Side-chain edits in a minibinder against a Bacteroidota Aha1-like protein

The starting design was a 93-residue helical minibinder that laid its first helix against the target, an Activator of Hsp90 ATPase homologue 1/2-like C-terminal domain-containing protein from Bacteroidota. All structures and binding effects here were computed, not observed.

Target sequence: MAKIIRHQFFYSHPQETVWEYLTKPELMEQWLMKNDFQPIIGQDFQFRTNPIPGLNFDGIFYCKVLEIVPFSRLSYSWKSGPGEGKITLDSIVIWELKPTDKGTEVFLEHSGFAKKENLDFYNGLYTGWLEKFDKIKNLLDAAEHGTINA

Starting design: GSLLDRQEERLEAKISKVRYKMIYDHFGLGLDPDGEPTEGPLSLYKGRRGKRKARKEYRKARRKYKKEQKRLDKKLKKLEKQLEKVRKLKALQ

In silico complex, binder last:
Amino acid sequence: MAKIIRHQFFYSHPQETVWEYLTKPELMEQWLMKNDFQPIIGQDFQFRTNPIPGLNFDGIFYCKVLEIVPFSRLSYSWKSGPGEGKITLDSIVIWELKPTDKGTEVFLEHSGFAKKENLDFYNGLYTGWLEKFDKIKNLLDAAEHGTINA
Amino acid sequence: GSLLDRQEERLEAKISKVRYKMIYDHFGLGLDPDGEPTEGPLSLYKGRRGKRKARKEYRKARRKYKKEQKRLDKKLKKLEKQLEKVRKLKALQ
């Protein structure tokens, strides 16, 4: 049975504001990684971070935008490996946003951890995504209270 | 048998714990490739003094992260070498 990361989080902020933190490169790099994301279906983009040679990770996530429903749904491929065209993790990230009277529900699904060698990545990313959700909350709250100059 | 099987399982569990920590520390810290903080985290601090403090704290965390990653990498290599030996012995059974 393939492992799938599923997280649900709530932000007391408007759907459009939360969406900006998932789709604007300058906002995404504040909580996730440097990137050249463009909201264009089929567009290739990358997240870039430090390599971990001992884990066969060159520090780059090679991504392609799969779906965009403005303010509601974003999905992209999430491929990684040691570099030189070699891919050892081939996964998909799905974001869904649902507005409520009090804010926005955010759903994350990260799937593609079928291989045994990717189980440690599944475990590390499972808890790592929770840290990222907390960072988004802090940034959203700080921006609302005038701590961040936009 | 069963002794080598238990040794293999113990080593695999230790390796998984080390790999988990390397992934979580890396992904949770959010470091860029050059190891400098992005403008995003610095924007949470008001004024030039606040940004200097945030950068100093980030550099301290980065040094700690790099030291720990080096330690974990050495531990991982040692454990993988031990696991290889156990698997070679099992193959002779």

Along binder helix 1, Ser16 hydrogen-bonded to target Asp120, and Arg19 formed a salt bridge with it. Tyr20 and Tyr24 hydrogen-bonded to target Thr127 and Glu131, respectively. Ile23 lay against target Leu55, Asp120, Phe121 and Gly124, His26 met the target loop around Asn50, and Phe27 sat among target Leu32, Trp78, Leu125, Gly128, Trp129 and Lys132. The binder's following loop reached target Arg48 and Thr49, and helix 2 touched target Leu139.

Each mutant was compared with the parent sequence, meaning the best design up to that point.

1. G28V+S43V made predicted binding far stronger. In helix 1, Gly28 had only grazed target Lys132, whereas Val28 packed against Glu131. In helix 2, position 43 remained in light contact with the target. Binder His26 also gained target Phe57 and lost its hydrogen bond to Thr49. Added nonpolar surface may have helped, but neither edit was tested alone. Both were carried forward.

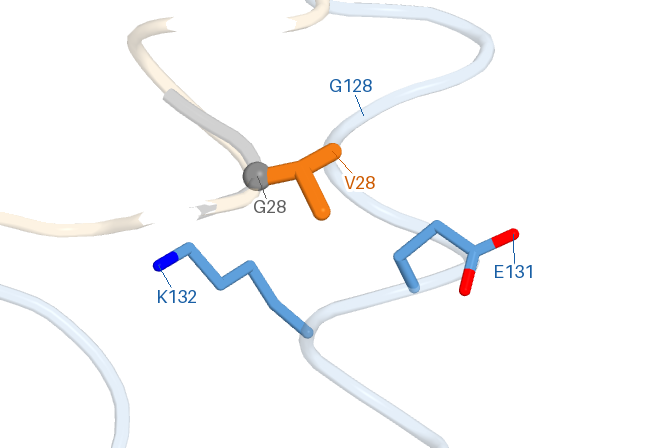
G28V beside target Gly128, Glu131 and Lys132, with the old side chain gray, the new one orange and target residues blue. Each close-up shows one of several predicted models, with close polar atoms joined by dashes; the discussion ignores those that don't recur across predictions.

2. V28W+G30D underperformed badly in silico. Val28 had rested against target Glu131, with loop residue Gly30 just brushing Leu32 and Lys132, but the mutant could not be placed reliably. The bulky indole or the new charge and stiffness in the loop could have been responsible.

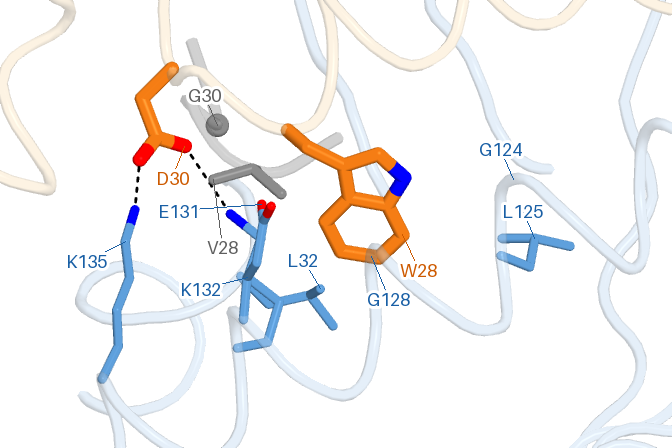
V28W+G30D with target Leu32, Gly128, Glu131, Lys132 and Lys135.

3. With F27Y, predicted binding was far weaker. Tyrosine kept the backbone hydrogen bond to target Lys132 and the packing along that helix, but lost Leu32 and Trp78. Its hydroxyl probably fitted poorly in this nonpolar pocket, where it would have to shed water.

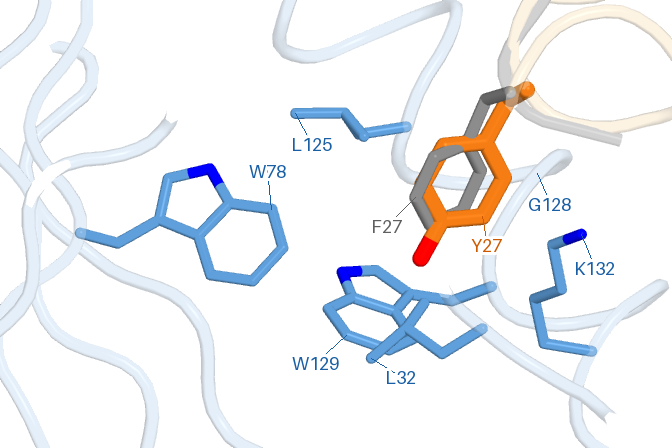
F27Y among target Leu32, Trp78, Leu125, Trp129 and Lys132.

4. L31V, in the binder loop, underperformed the parent sequence in silico. Both residues hydrogen-bonded through the backbone to target Thr49, so the contacts did not explain the loss. Valine branches close to the main chain and may have suited the loop's shape less well.

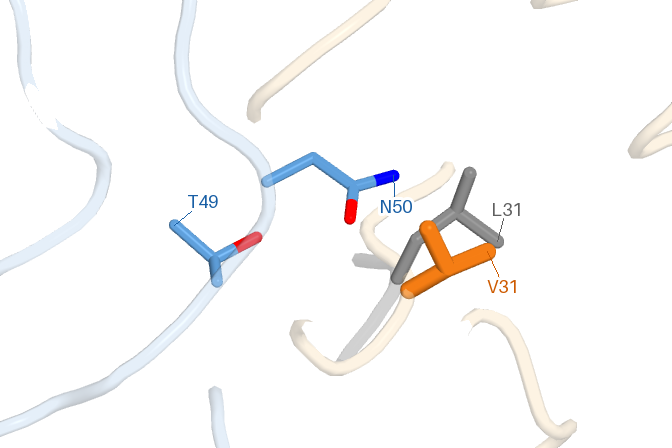
L31V next to target Thr49 and Asn50.

5. F27R gave much weaker predicted binding. Phenylalanine had nestled among the target's leucines and tryptophans, while the arginine mutant had no dependable binding mode. Burying a positive charge there, close to target Lys132, was probably too costly.

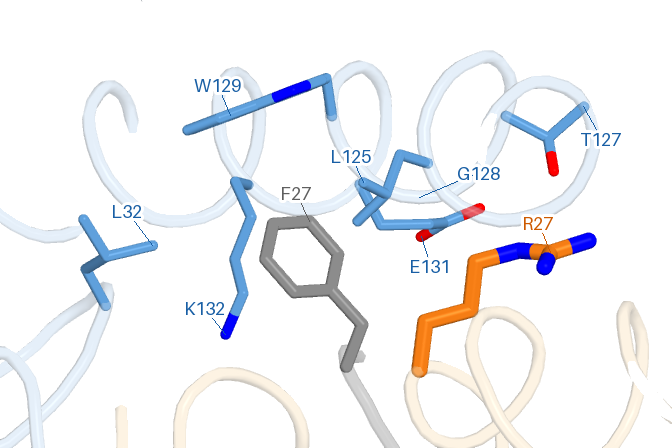
F27R laid onto the parent's pose, with target Leu32, Leu125, Trp129 and Lys132.

6. H26N outperformed the parent sequence in silico and was kept. Asparagine retained histidine's hydrogen bond to the backbone of target Asn50 and its contact with Ile52, while giving up packing against Thr49 and Phe57. Nearby, binder Phe27 gained target Met33, and the backbones of Val28 and Leu31 gained hydrogen bonds to target Lys132 and Asn50, respectively. The smaller amide may have let its neighbors settle closer.

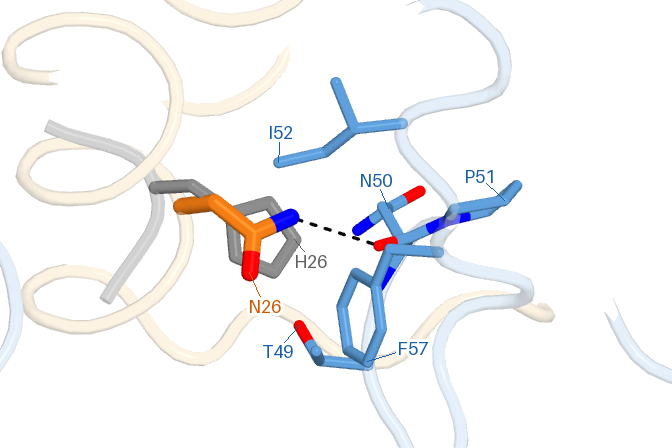
H26N with target Thr49, Asn50, Ile52 and Phe57.

7. Predicted binding weakened with F27I. Isoleucine still touched target Leu125 and Gly128 and kept the backbone bond to Lys132, but no longer reached Leu32, Met33, Trp78 or Trp129. Backbone hydrogen bonds from binder Val28 to target Lys132 and from Leu31 to Thr49 also disappeared. Being hydrophobic was apparently not enough without the ring's reach.

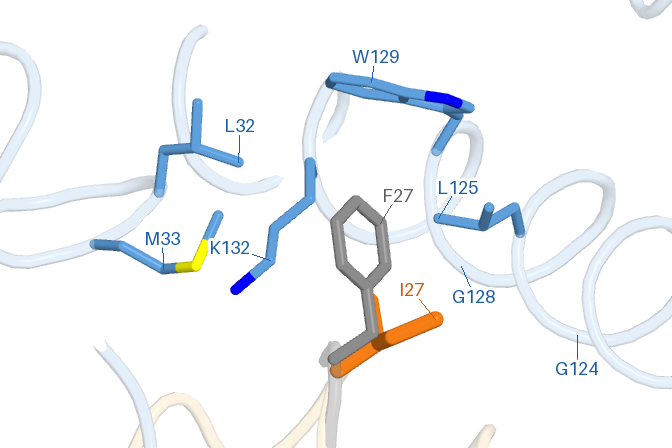
F27I among target Leu32, Met33, Leu125, Gly128 and Trp129.

8. Y20Q left predicted binding about the same and was not kept. Tyrosine had lain against target Asn123 and Gly124 and hydrogen-bonded to Thr127. Glutamine stayed against Asn123 and bonded to Asp120 instead, so one polar contact seemed to stand in for another.

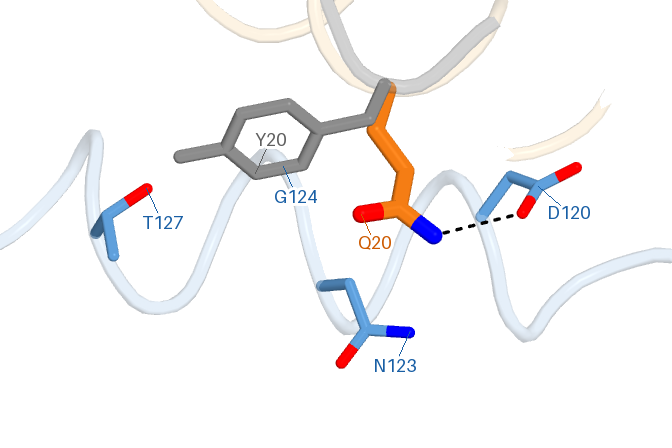
Y20Q with target Asp120, Asn123, Gly124 and Thr127.

9. D73E, in helix 3, roughly matched the parent sequence in silico and was set aside. Either acid only skimmed target Gly54. Hydrogen bonds appeared elsewhere, from binder Thr38 to target Glu29 and from binder Lys66 to target Asn50, without evident benefit.

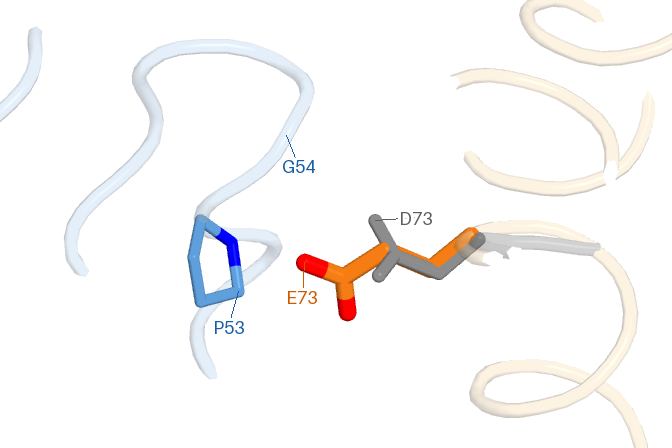
D73E near target Pro53 and Gly54.

10. F27L underperformed in silico. Leucine kept target Leu125 and the backbone bond to Lys132 and found Phe61, but lost the rest of the ring's packing, including Trp78 and Trp129. As with isoleucine, a branched aliphatic group seemed a poor substitute for a flat ring.

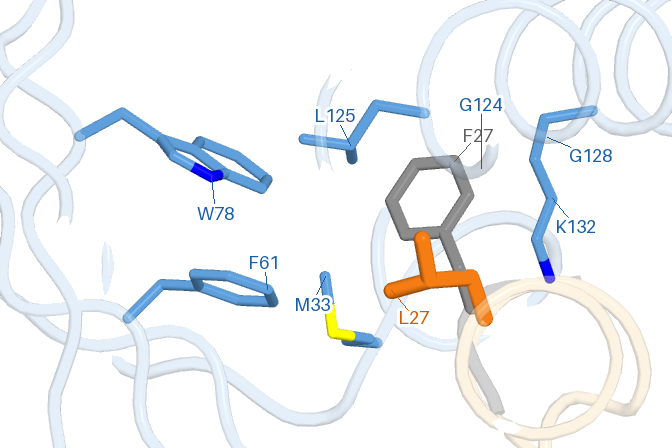
F27L with target Met33, Phe61, Trp78, Leu125 and Lys132.

11. R19A+L44P made little difference to predicted binding, and neither edit was kept. Ala19 still touched target Leu55 and Asp120 but could not form the salt bridge. In helix 2, Pro44 met target Ala142 in place of Leu139. New contacts from binder Tyr45 and Leu76, to target Asn149 and Leu55 respectively, may have offset the losses.

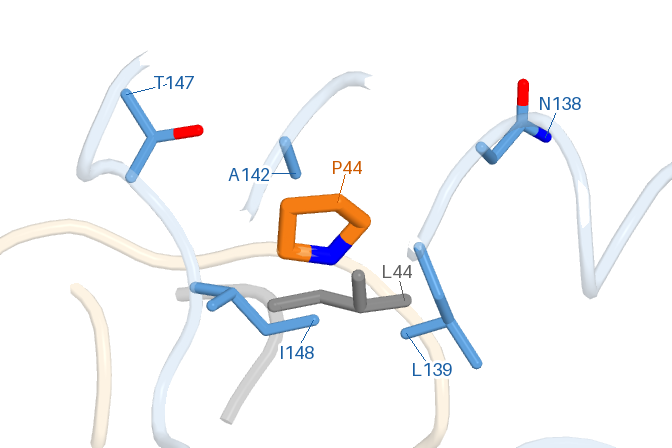
L44P with target Asn138, Leu139, Ala142 and Ile148.

12. D34L performed about as well as the parent sequence in silico and was not adopted. The loop aspartate had formed a salt bridge with target Lys34, which leucine hardly reached. That ion pair was probably worth little, as is common where water competes for the charges.

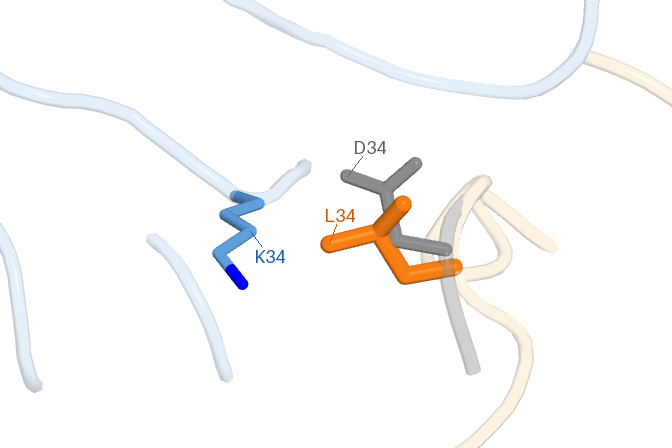
D34L beside target Lys34.

13. For I23E, predicted binding was far weaker. Isoleucine had covered target Leu55, Asp120, Phe121 and Gly124, and no trustworthy placement emerged for the mutant. A carboxylate there would probably be stripped of water and repelled by Asp120.

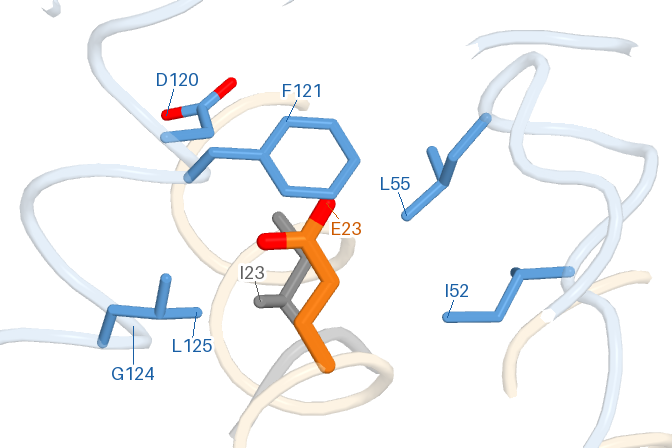
I23E laid onto the parent's pose, with target Leu55, Asp120, Phe121 and Gly124.

14. T38H+V43Y left predicted binding essentially unchanged, so the parent sequence stayed. In the loop, His38 lost threonine's faint contact with target Glu29. Tyr43 kept valine's contact with target Gln30 but not Ile148. This edge of the interface appeared to tolerate larger side chains without rewarding them.

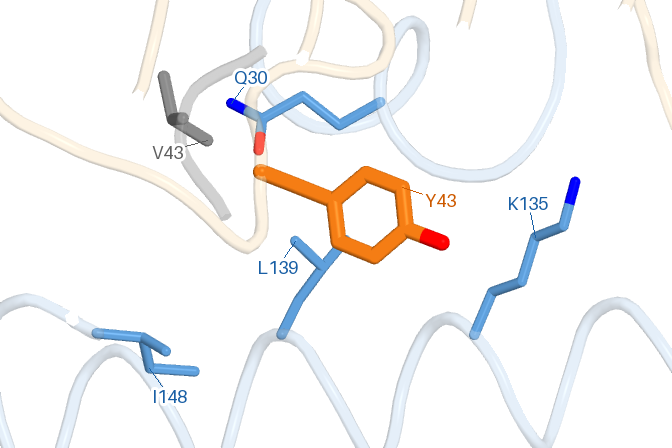
V43Y with target Gln30, Lys135, Leu139 and Ile148.

15. P41Q strengthened predicted binding and was carried forward. Proline had made no lasting target contact, and glutamine only brushed Glu29 and Lys34, so direct contacts explained little. Elsewhere, binder Leu31 gained a backbone-to-backbone hydrogen bond with target Asn50, Thr38 bonded to target Glu29, and Leu44 reached target Lys135. Binder Asp32 no longer sat near the like charge of Glu29, although Pro33 lost target Arg48 and Thr49. Removing proline from helix 2 may have let the helix and loop reseat.

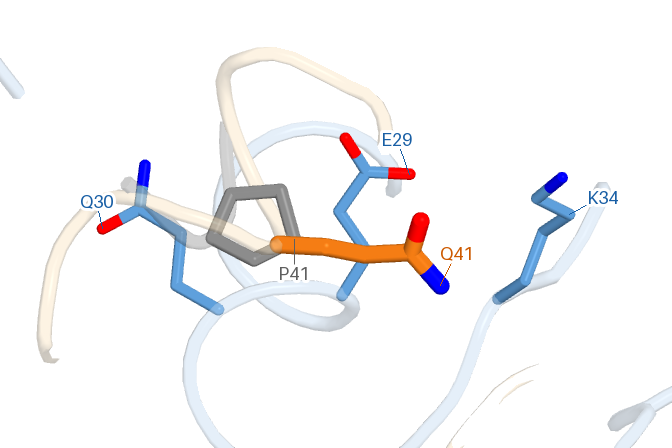
P41Q near target Glu29, Gln30 and Lys34.

16. Q41T+V43S came out about level in silico and was not kept. Thr41 hydrogen-bonded to the backbone of target Glu29, while Ser43 lost valine's packing against Leu139 and Ile148 and only grazed Gln30. Binder Leu31 lost its backbone-to-backbone bond, and Pro33 regained target Arg48 and Thr49. The gains and losses may have cancelled.

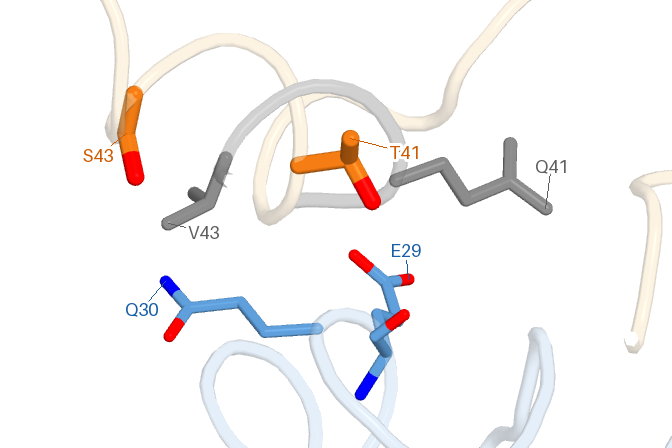
Q41T+V43S with target Glu29 and Gln30, the parent laid onto the mutant's pose.

The best design overall carried H26N+G28V+P41Q+S43V. It far outperformed the start in silico, and its interface was predicted with confidence.

Final design: GSLLDRQEERLEAKISKVRYKMIYDNFVLGLDPDGEPTEGQLVLYKGRRGKRKARKEYRKARRKYKKEQKRLDKKLKKLEKQLEKVRKLKALQ

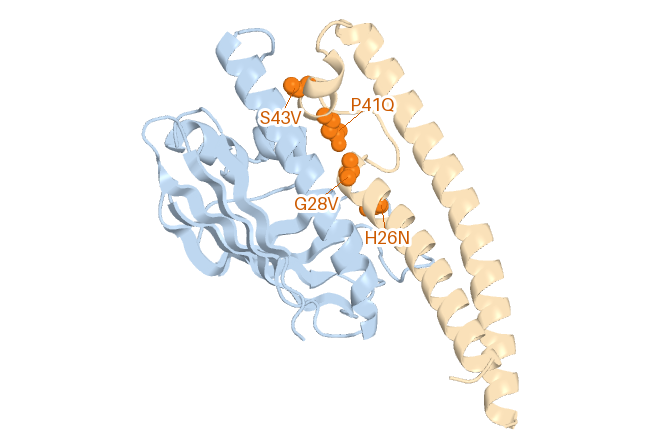
The final complex, with the target pale blue, the binder pale orange and side chains that differ from the start as orange spheres.

The predictions favored an interface carried by binder helix 1, with phenylalanine at 27 in the pocket lined by target Leu32, Trp78, Leu125 and Trp129, and nonpolar isoleucine at 23 against target Leu55 and Phe121. They preferred a small amide at 26 to bond with the target backbone, leucine over valine at 31, and glutamine over proline at 41. Valines at 28 and 43 were favored as a pair, though 43 later accepted other residues alongside a second edit. Positions 19, 20, 34, 38, 44 and 73 tolerated the changes tried. The predictions argued against a charge at 23 or 27, a hydroxyl or a smaller aliphatic side chain at 27, and tryptophan at 28 combined with aspartate at 30.